# Mutating a nanobody against a Methanosalsum UspA domain protein

Target, the UspA domain protein: MEKSFFKKIVIATDGSDNSKYAVETGIKIAGSMGASVDAVHVIHAAWETEVDSELRDEAEKIVGYVEEKGNKENVSVEGVILIGNPAEMLIDYAQKKDADLIVMGTKGMSGIKRFMLGSVAENVVRHSKKPVMVVPKI

Starting nanobody, numbered sequentially: QVQLVETGGGLVQAGGSLRLSCATSGFISDILREGWYRQAPGKERELVASIIFGDTPKYADSVKGRFTISRDNAKNTISLEMNSLKPDDTAVYYCNILDFRRRLKSNWGQGTQVTVSS

In silico complex, binder last:
């Protein structure tokens, strides 16, 4: 058996169809390397009191999707819900957990056929001290 | 249950210094954010200084260079060292902890009054 050099991968997800391509790619990478996954969703809010029950329920569904994907692929996935600026929280979380890789998607195409790097992904790529993989929509 | 107790407030002359302390007790598993907030009469509560994930301090622009936040893990305390105090710093100061494994439950202390006279 090959020895893994990656131990922890952070998969960032907002529950969008675009992020699901990043989830699938991240899970496959983790499975091939024997890495564990933290599936991170950031609720964009300054205060926890700004997060109502619908936002919390949606966040649970978003990270739960990745946990289910991991179970099907025999990959350890822990769902994590954060509050704050999405790029800042993803960068800080990956640093705190000493992640080996951040996997995230691009901004979705909203009826326009072009690809854009969203502001969260741009800031993470620009400021992360950890490797970042940006996975486009097919 | 987490309990937070602030100490160190009081009356000080402009240009002076104070050190606030927040004693934490109870079970805390995973801290997302911990810090100091303040509320002046007639104003909304605002962030003063916070520690993200135990080691990334952030400060409001109005206090940068004058205030320093720190955590003592051995004593379970969060401190705010306030230097070069101004009358505009007059407020009730609260400490706060947000635990991301406990359904993002926020924990607040009772507050300590800081009054800066000219």
């Amino acid at each position: 058996m090959e020895k893994s050099f990656f131990k922890k991968i952070v998969i960032a997800t907002d529950g969008s169809d675009n992020s699901k391509y990043a989830v699938e790619t991240g899970i496959k990478i983790a499975g091939s390397m024997g890495a564990s996954v933290d599936a991170v969703h950031v609720i964009h809010a300054a205060w926890e009191t700004e997060v109502d029950s619908e936002l919390r329920d949606e966040a649970e569904k978003i990270v739960g999707y990745v946990e289910e994907k991991g179970n099907k692929e025999n990959v350890s996935v822990e769902g994590v819900i954060l509050i704050g600026n999405p790029a800042e929280m993803l960068i800080d979380y990956a640093q705190k957990k000493d992640a080996d890789l951040i996997v995230m998607g691009t901004k979705g195409m909203s009826g326009i056929k072009r690809f854009m790097l969203g502001s969260v992904a741009e800031n993470v790529v620009r400021h992360s001290k950890k490797p970042v993989m940006v996975v486009p929509k097919i | 249950q987490v309990q937070l107790v602030e100490t160190g407030g009081g009356l000080v002359q402009a240009g002076g210094s104070l050190r606030l302390s927040c004693a934490t007790s109870g079970f805390i598993s995973d801290i997302l954010r911990e810090g100091w907030y303040r509320q002046a009469p007639g104003k909304e509560r605002e962030l003063v200084a916070s520690i993200i994930f135990g080691d990334t301090p952030k400060y409001a622009d109005s206090v940068k260079g004058r205030f320093t936040i720190s955590r003592d893990n051995a004593k379970n305390t969060i401190s705010l060292e306030m230097n070069s105090l101004k009358p505009d710093d007059t407020a009730v100061y609260y400490c706060n902890i947000l635990d991301f494994r406990r359904r993002l439950k926020s924990n607040w202390g009772q507050g300590t009054q800081v009054t800066v006279s000219s």

All structures and binding changes here come from a computer model's assessment of predicted interfaces, not from measurement.

## D30W, R33W, F53W, F100I

Q: Binder D30 grazes target K97, and R33 hydrogen-bonds to target A46's backbone. F53 contacts target L82, D92, Y93 and K96, while F100 rests on target V80 and L82. How do these mutations fare?

A: Predicted affinity falls, so the starting design stays. No reliable pose emerges; the tryptophans may be too bulky.

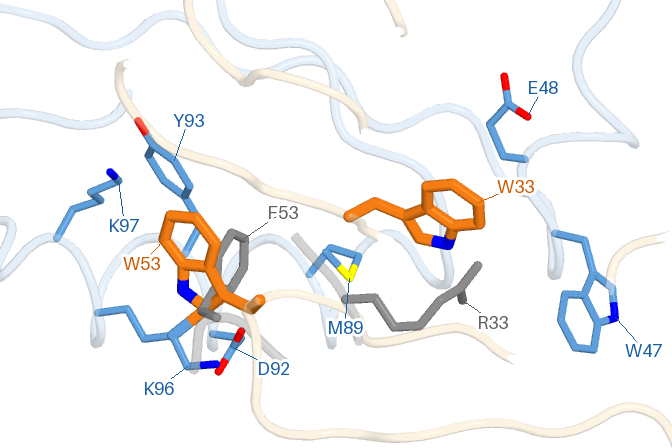
F53W and R33W near target W47, E48 and Y93, with old side chains gray, new ones orange and target residues blue. Throughout, dashed lines are the polar contacts of just the one model drawn; the description keeps to bonds found in a majority of the models.

## F53G, T56G, L98I, L104Y

Q: Binder F53 covers the target's Y93 patch, T56 has no steady partner, L98 touches target E48, and L104 lies on target I81 and I83. What happens?

A: The candidate is computed to be unfavorable and is dropped. Its pose is uncertain, though losing F53's ring plausibly costs packing.

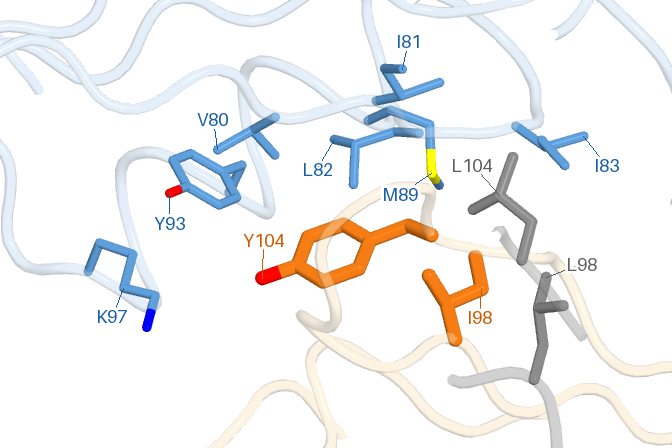
L104Y and L98I near target I81, L82 and I83.

## D30N, T56R, F100Y, R101G

Q: Binder D30 skims target K97, T56 is free, and F100 meets target V80 and L82. R101 pairs with target E78 but sits near positive K97. Does binding change?

A: This candidate is predicted to bind more tightly and becomes the best design so far. Binder R56 forms salt bridges with target E88 and D92. Y100 adds packing on target Y93 and K97, hydrogen-bonding to the latter, and G101 bonds backbone to backbone with target I81. N30 still only skims K97, while binder R102 gains target V63. Better charge matching probably contributes, but no mutation is isolated.

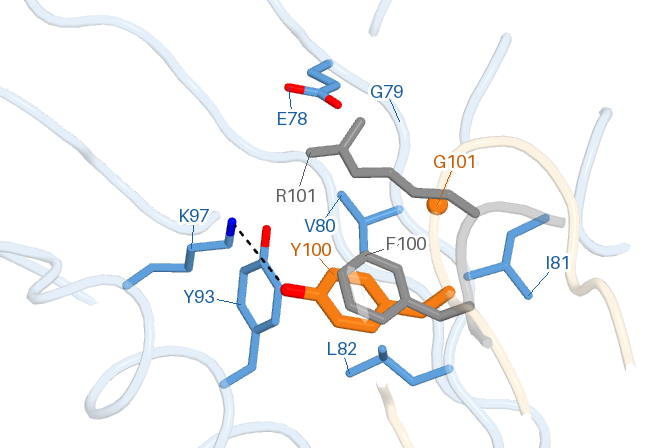
F100Y and R101G near target E78, I81, Y93 and K97.

## I52Y, F53R, R56H, L98H

Q: Binder I52 brushes target M89 and D92, F53 covers the Y93 patch, R56 pairs with target E88 and D92, and L98 brushes target E48 and I83. What follows?

A: Predicted affinity falls sharply, and the candidate is discarded. No pose is trustworthy, but mostly neutral histidine would likely forfeit the salt bridges.

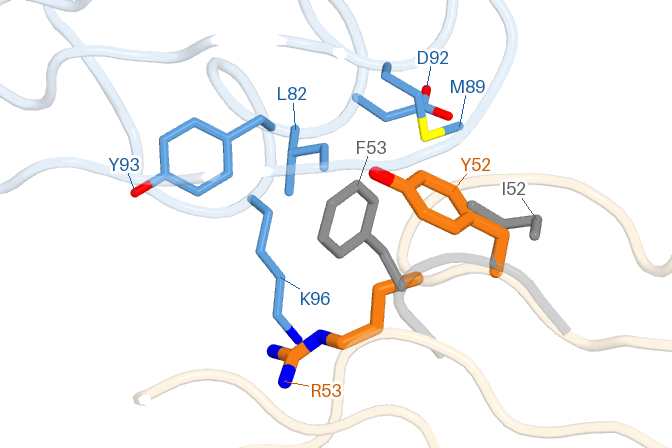
F53R and I52Y, laid onto the earlier design's pose, near target M89, D92 and Y93.

## L32I, L98T, Y100N, R102S

Q: Binder L32 touches target L82, L98 grazes target E48 and I83, and Y100 spans target V80, L82, Y93 and K97. R102 contacts target E60, V63, E67 and G79. What is the effect?

A: The set is predicted to be very harmful and is rejected. The model finds no convincing pose; shorter side chains may leave gaps.

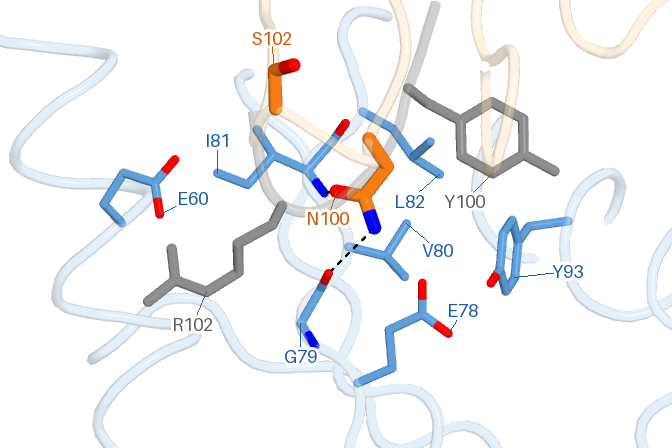
Y100N and R102S near target E60, V80 and Y93.

## L32I

Q: Binder L32, in CDR1, sits against target L82. What does its isomer do alone?

A: The candidate is predicted to bind far more weakly, so leucine stays. No dependable pose remains. Branching nearer the backbone may spoil the fit, and this mutation could suffice to explain the previous result.

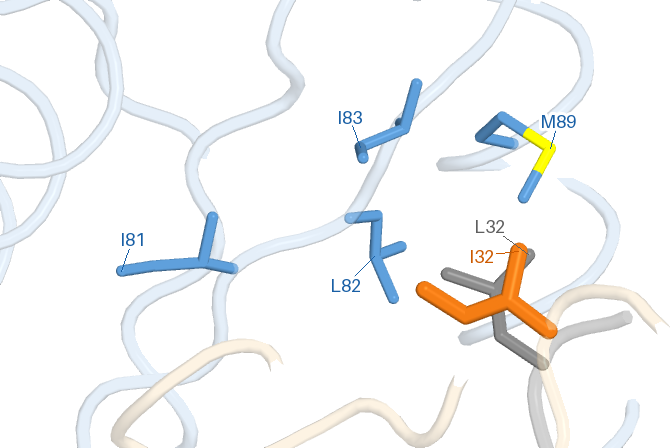
L32I near target L82 and M89.

## L32D, R33K, I52F, N96T

Q: Binder L32 meets target L82, and R33 bonds to target A46 and E48. I52 grazes target M89 and D92, and N96 grazes target E48. How does this combination do?

A: It is computed to be strongly unfavorable and is set aside. The pose is unresolved, though aspartate seems ill suited to a greasy neighbor like L82.

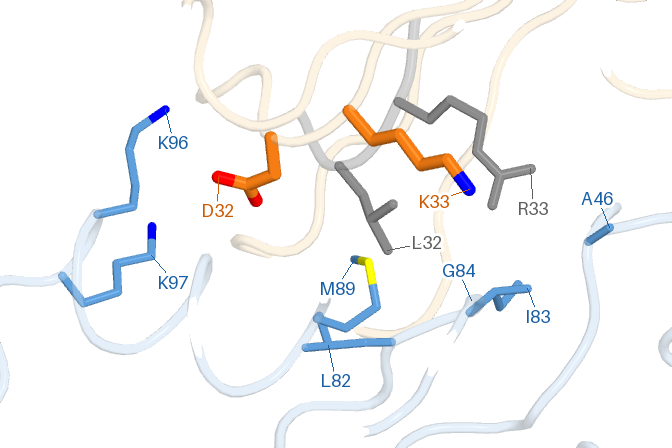
R33K and L32D near target A46 and L82.

## L104P

Q: Binder L104, in CDR3, lies on I81 and I83 of a target strand. What does proline do?

A: Predicted affinity rises, making this the best design so far. P104 keeps that packing, and its backbone accepts a hydrogen bond from the target's R56. Binder I52 now packs against target D92, while R102 leaves target V63. Proline's rigid ring may hold the loop in a suitable shape.

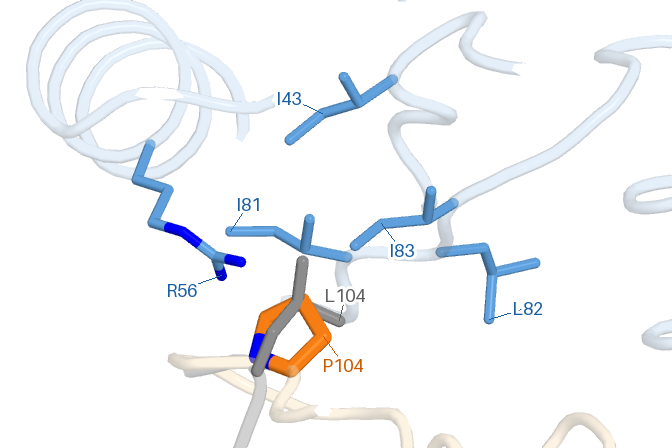
L104P near target R56, I81 and I83.

## R33E, F53L, L98Y, S106A

Q: Binder R33 grazes target I83, F53 covers the Y93 patch, L98 rests on target I83, and S106 meets target E48. What results?

A: Much weaker binding is predicted, so none is kept. With no credible pose, repulsion between binder E33 and target E48 is only one possibility.

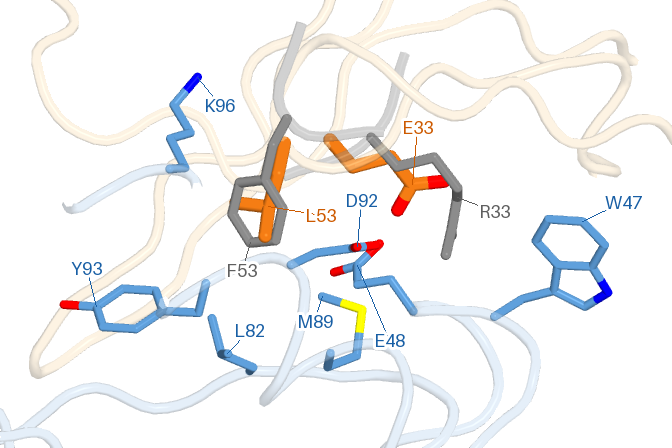
F53L and R33E near target E48, D92 and Y93.

## D55T, K105T, S106G, N107R

Q: Binder D55, K105 and N107 have no steady target partners, while S106 touches target E48. Do these mutations matter?

A: Together they are predicted to be helpful, and all enter the best design so far. G106 only brushes E48, the other new residues remain unpartnered, and binder K58 gains a salt bridge with target E88. The mutated residues' contacts do not explain the gain, which may be indirect.

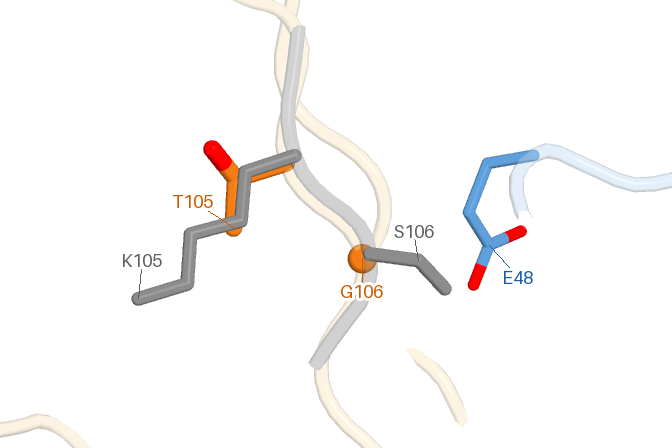
S106G and K105T with target E48.

## L32F, G101F, R103K, P104Q

Q: Binder L32 contacts target L82 and M89, G101 bonds to target I81, and R103 pairs with target E60. P104 engages target R56, I81 and I83. What is the verdict?

A: Predicted affinity falls steeply, and the candidate is dropped. Its placement is uncertain; replacing both glycine and proline may reshape CDR3.

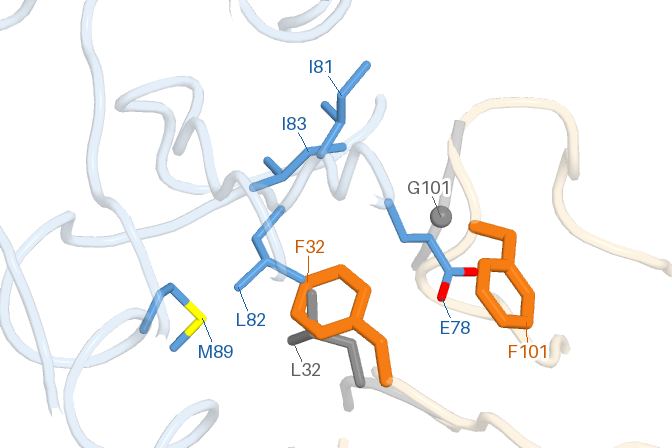
L32F and G101F near target I81, L82 and M89.

## R103H

Q: Binder R103 forms a salt bridge with E60 on a target helix. How does histidine compare?

A: The mutation is predicted to be harmless but no real gain, so arginine stays. H103 hydrogen-bonds to E60, suggesting that a polar partner suffices.

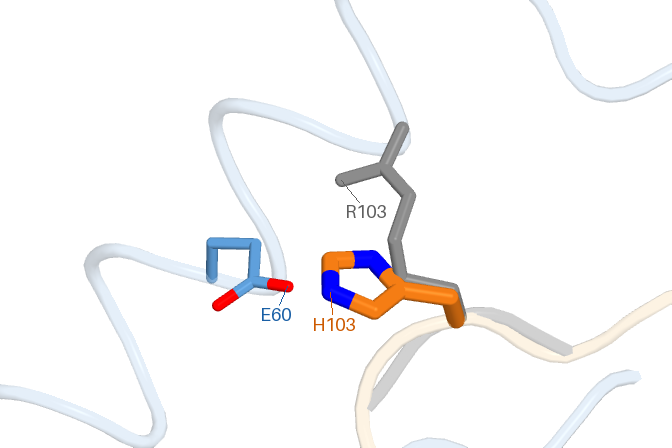
R103H with target E60.

## L32A, R33K, R103F, G106P

Q: Binder L32 touches target L82 and M89, R33 pairs with target E48, R103 pairs with target E60, and G106 skims target E48. What happens here?

A: The candidate is predicted to bind more weakly and is not kept. A32 and F103 make only glancing contact, K33 shifts to target W47, and P106 packs on target E48 and E50. Binder F53 gains target M89, but L98, Y100 and W108 lose target E48, V80 and W47, respectively. Lost salt bridges and packing probably outweigh the additions.

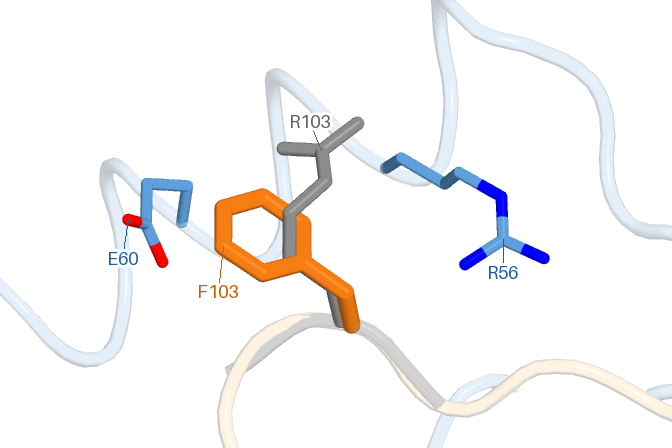
R103F near target R56 and E60.

## L32F, N96Q, G101K, G106L

Q: Binder L32 rests on target L82 and M89, G101 bonds to target I81, and N96 and G106 brush target E48. How do larger residues fare?

A: They are computed to be highly unfavorable and are rejected. No firm pose emerges, leaving crowding a guess.

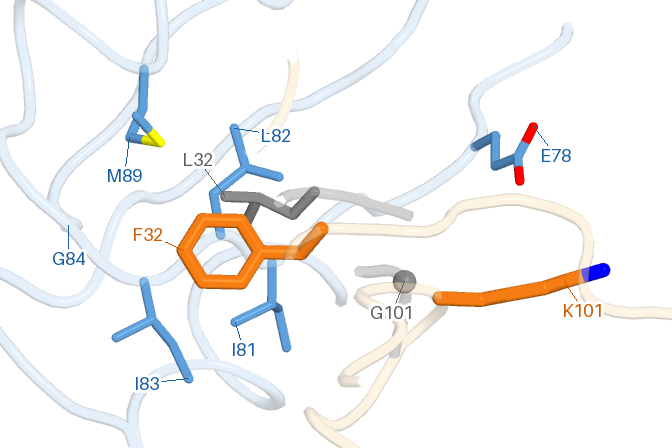
L32F and G101K near target I81, L82 and M89.

## L98F, Y100F, R103Y, G106Y

Q: Binder L98 contacts target E48 and I83, Y100 spans target V80, L82, Y93 and K97, R103 pairs with target E60, and G106 grazes target E48. What do these aromatics do?

A: Predicted affinity falls greatly, so none carries forward. The pose is unreliable. F100 lacks the hydroxyl that could bond to K97, but added bulk elsewhere may matter too.

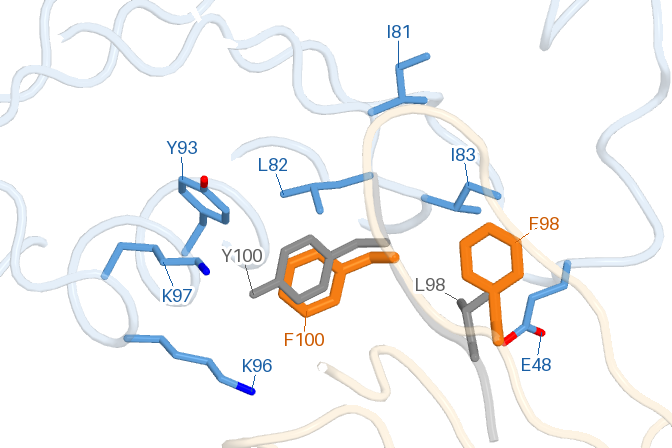
Y100F and L98F near target E48, I83 and K97.

## R33K, F53Q, Y100D, P104Q

Q: Binder R33 pairs with target E48, F53 and Y100 both touch target Y93 and nearby lysines, and P104 engages target R56, I81 and I83. How do polar replacements do?

A: They are predicted to be severely harmful and are discarded. No pose is convincing; removing the rings probably sacrifices packing.

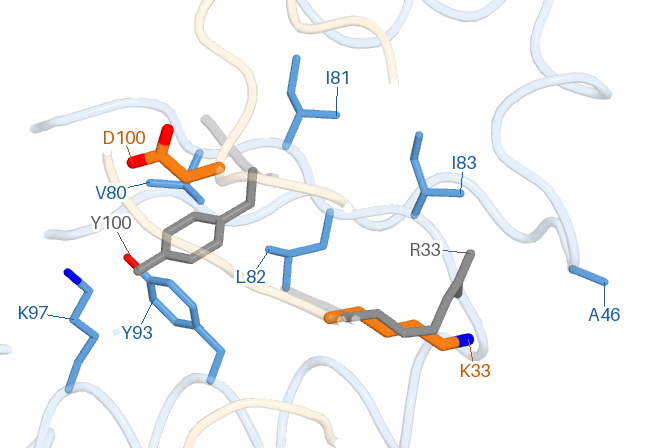
Y100D and R33K, laid onto the earlier design's pose, near target A46, Y93 and K97.

## G101L

Q: Binder G101 bonds backbone to backbone with target I81. What does adding a side chain do?

A: Binding is predicted to be far weaker, so glycine stays. The backbone bond survives, but binder L98 loses target I83 and Y100 loses its packing on target K97. A bulky side chain here probably displaces the surrounding loop.

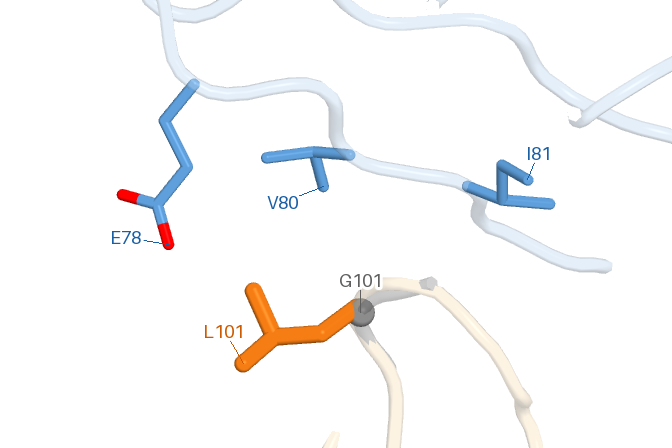
G101L near target E78, V80 and I81.

## What the predictions favor

The best design overall carries D30N, D55T, T56R, F100Y, R101G, L104P, K105T, S106G and N107R. It is predicted to bind far more tightly than the start, with moderate confidence in its interface.

Final nanobody: QVQLVETGGGLVQAGGSLRLSCATSGFISNILREGWYRQAPGKERELVASIIFGTRPKYADSVKGRFTISRDNAKNTISLEMNSLKPDDTAVYYCNILDYGRRPTGRWGQGTQVTVSS

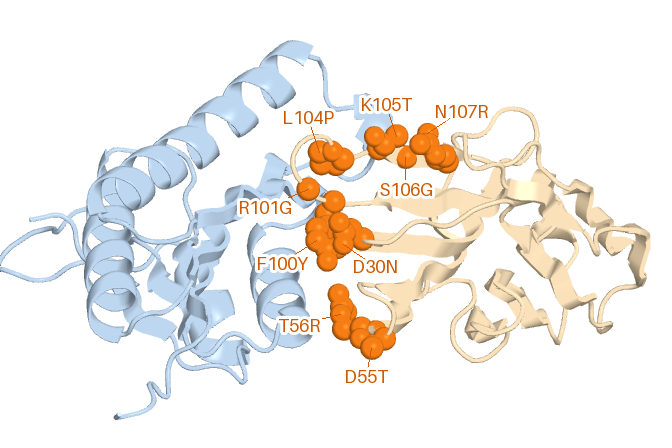
The final complex, target pale blue and binder pale orange, with mutated side chains as orange spheres.

The predictions favor close, nonpolar packing along target V80 to I83, supplied by binder L32, L98, Y100 and P104, with G101 bonding to the strand's backbone. Single mutations support leucine at 32, glycine at 101 and proline at 104.

Evidence elsewhere comes mostly from grouped mutations and contacts. Aromatic binder F53 and Y100 suit the target's Y93 patch, and framework Y37, R45 and W108 pack on target W47. Positive binder residues meet target acids: R33 with E48, R56 with D92, K58 with E88, R102 with E67 and R103 with E60, where histidine also serves.

The predictions argue against isoleucine at binder position 32 and bulk at 101 and, less directly, against removing the rings at 53 and 100.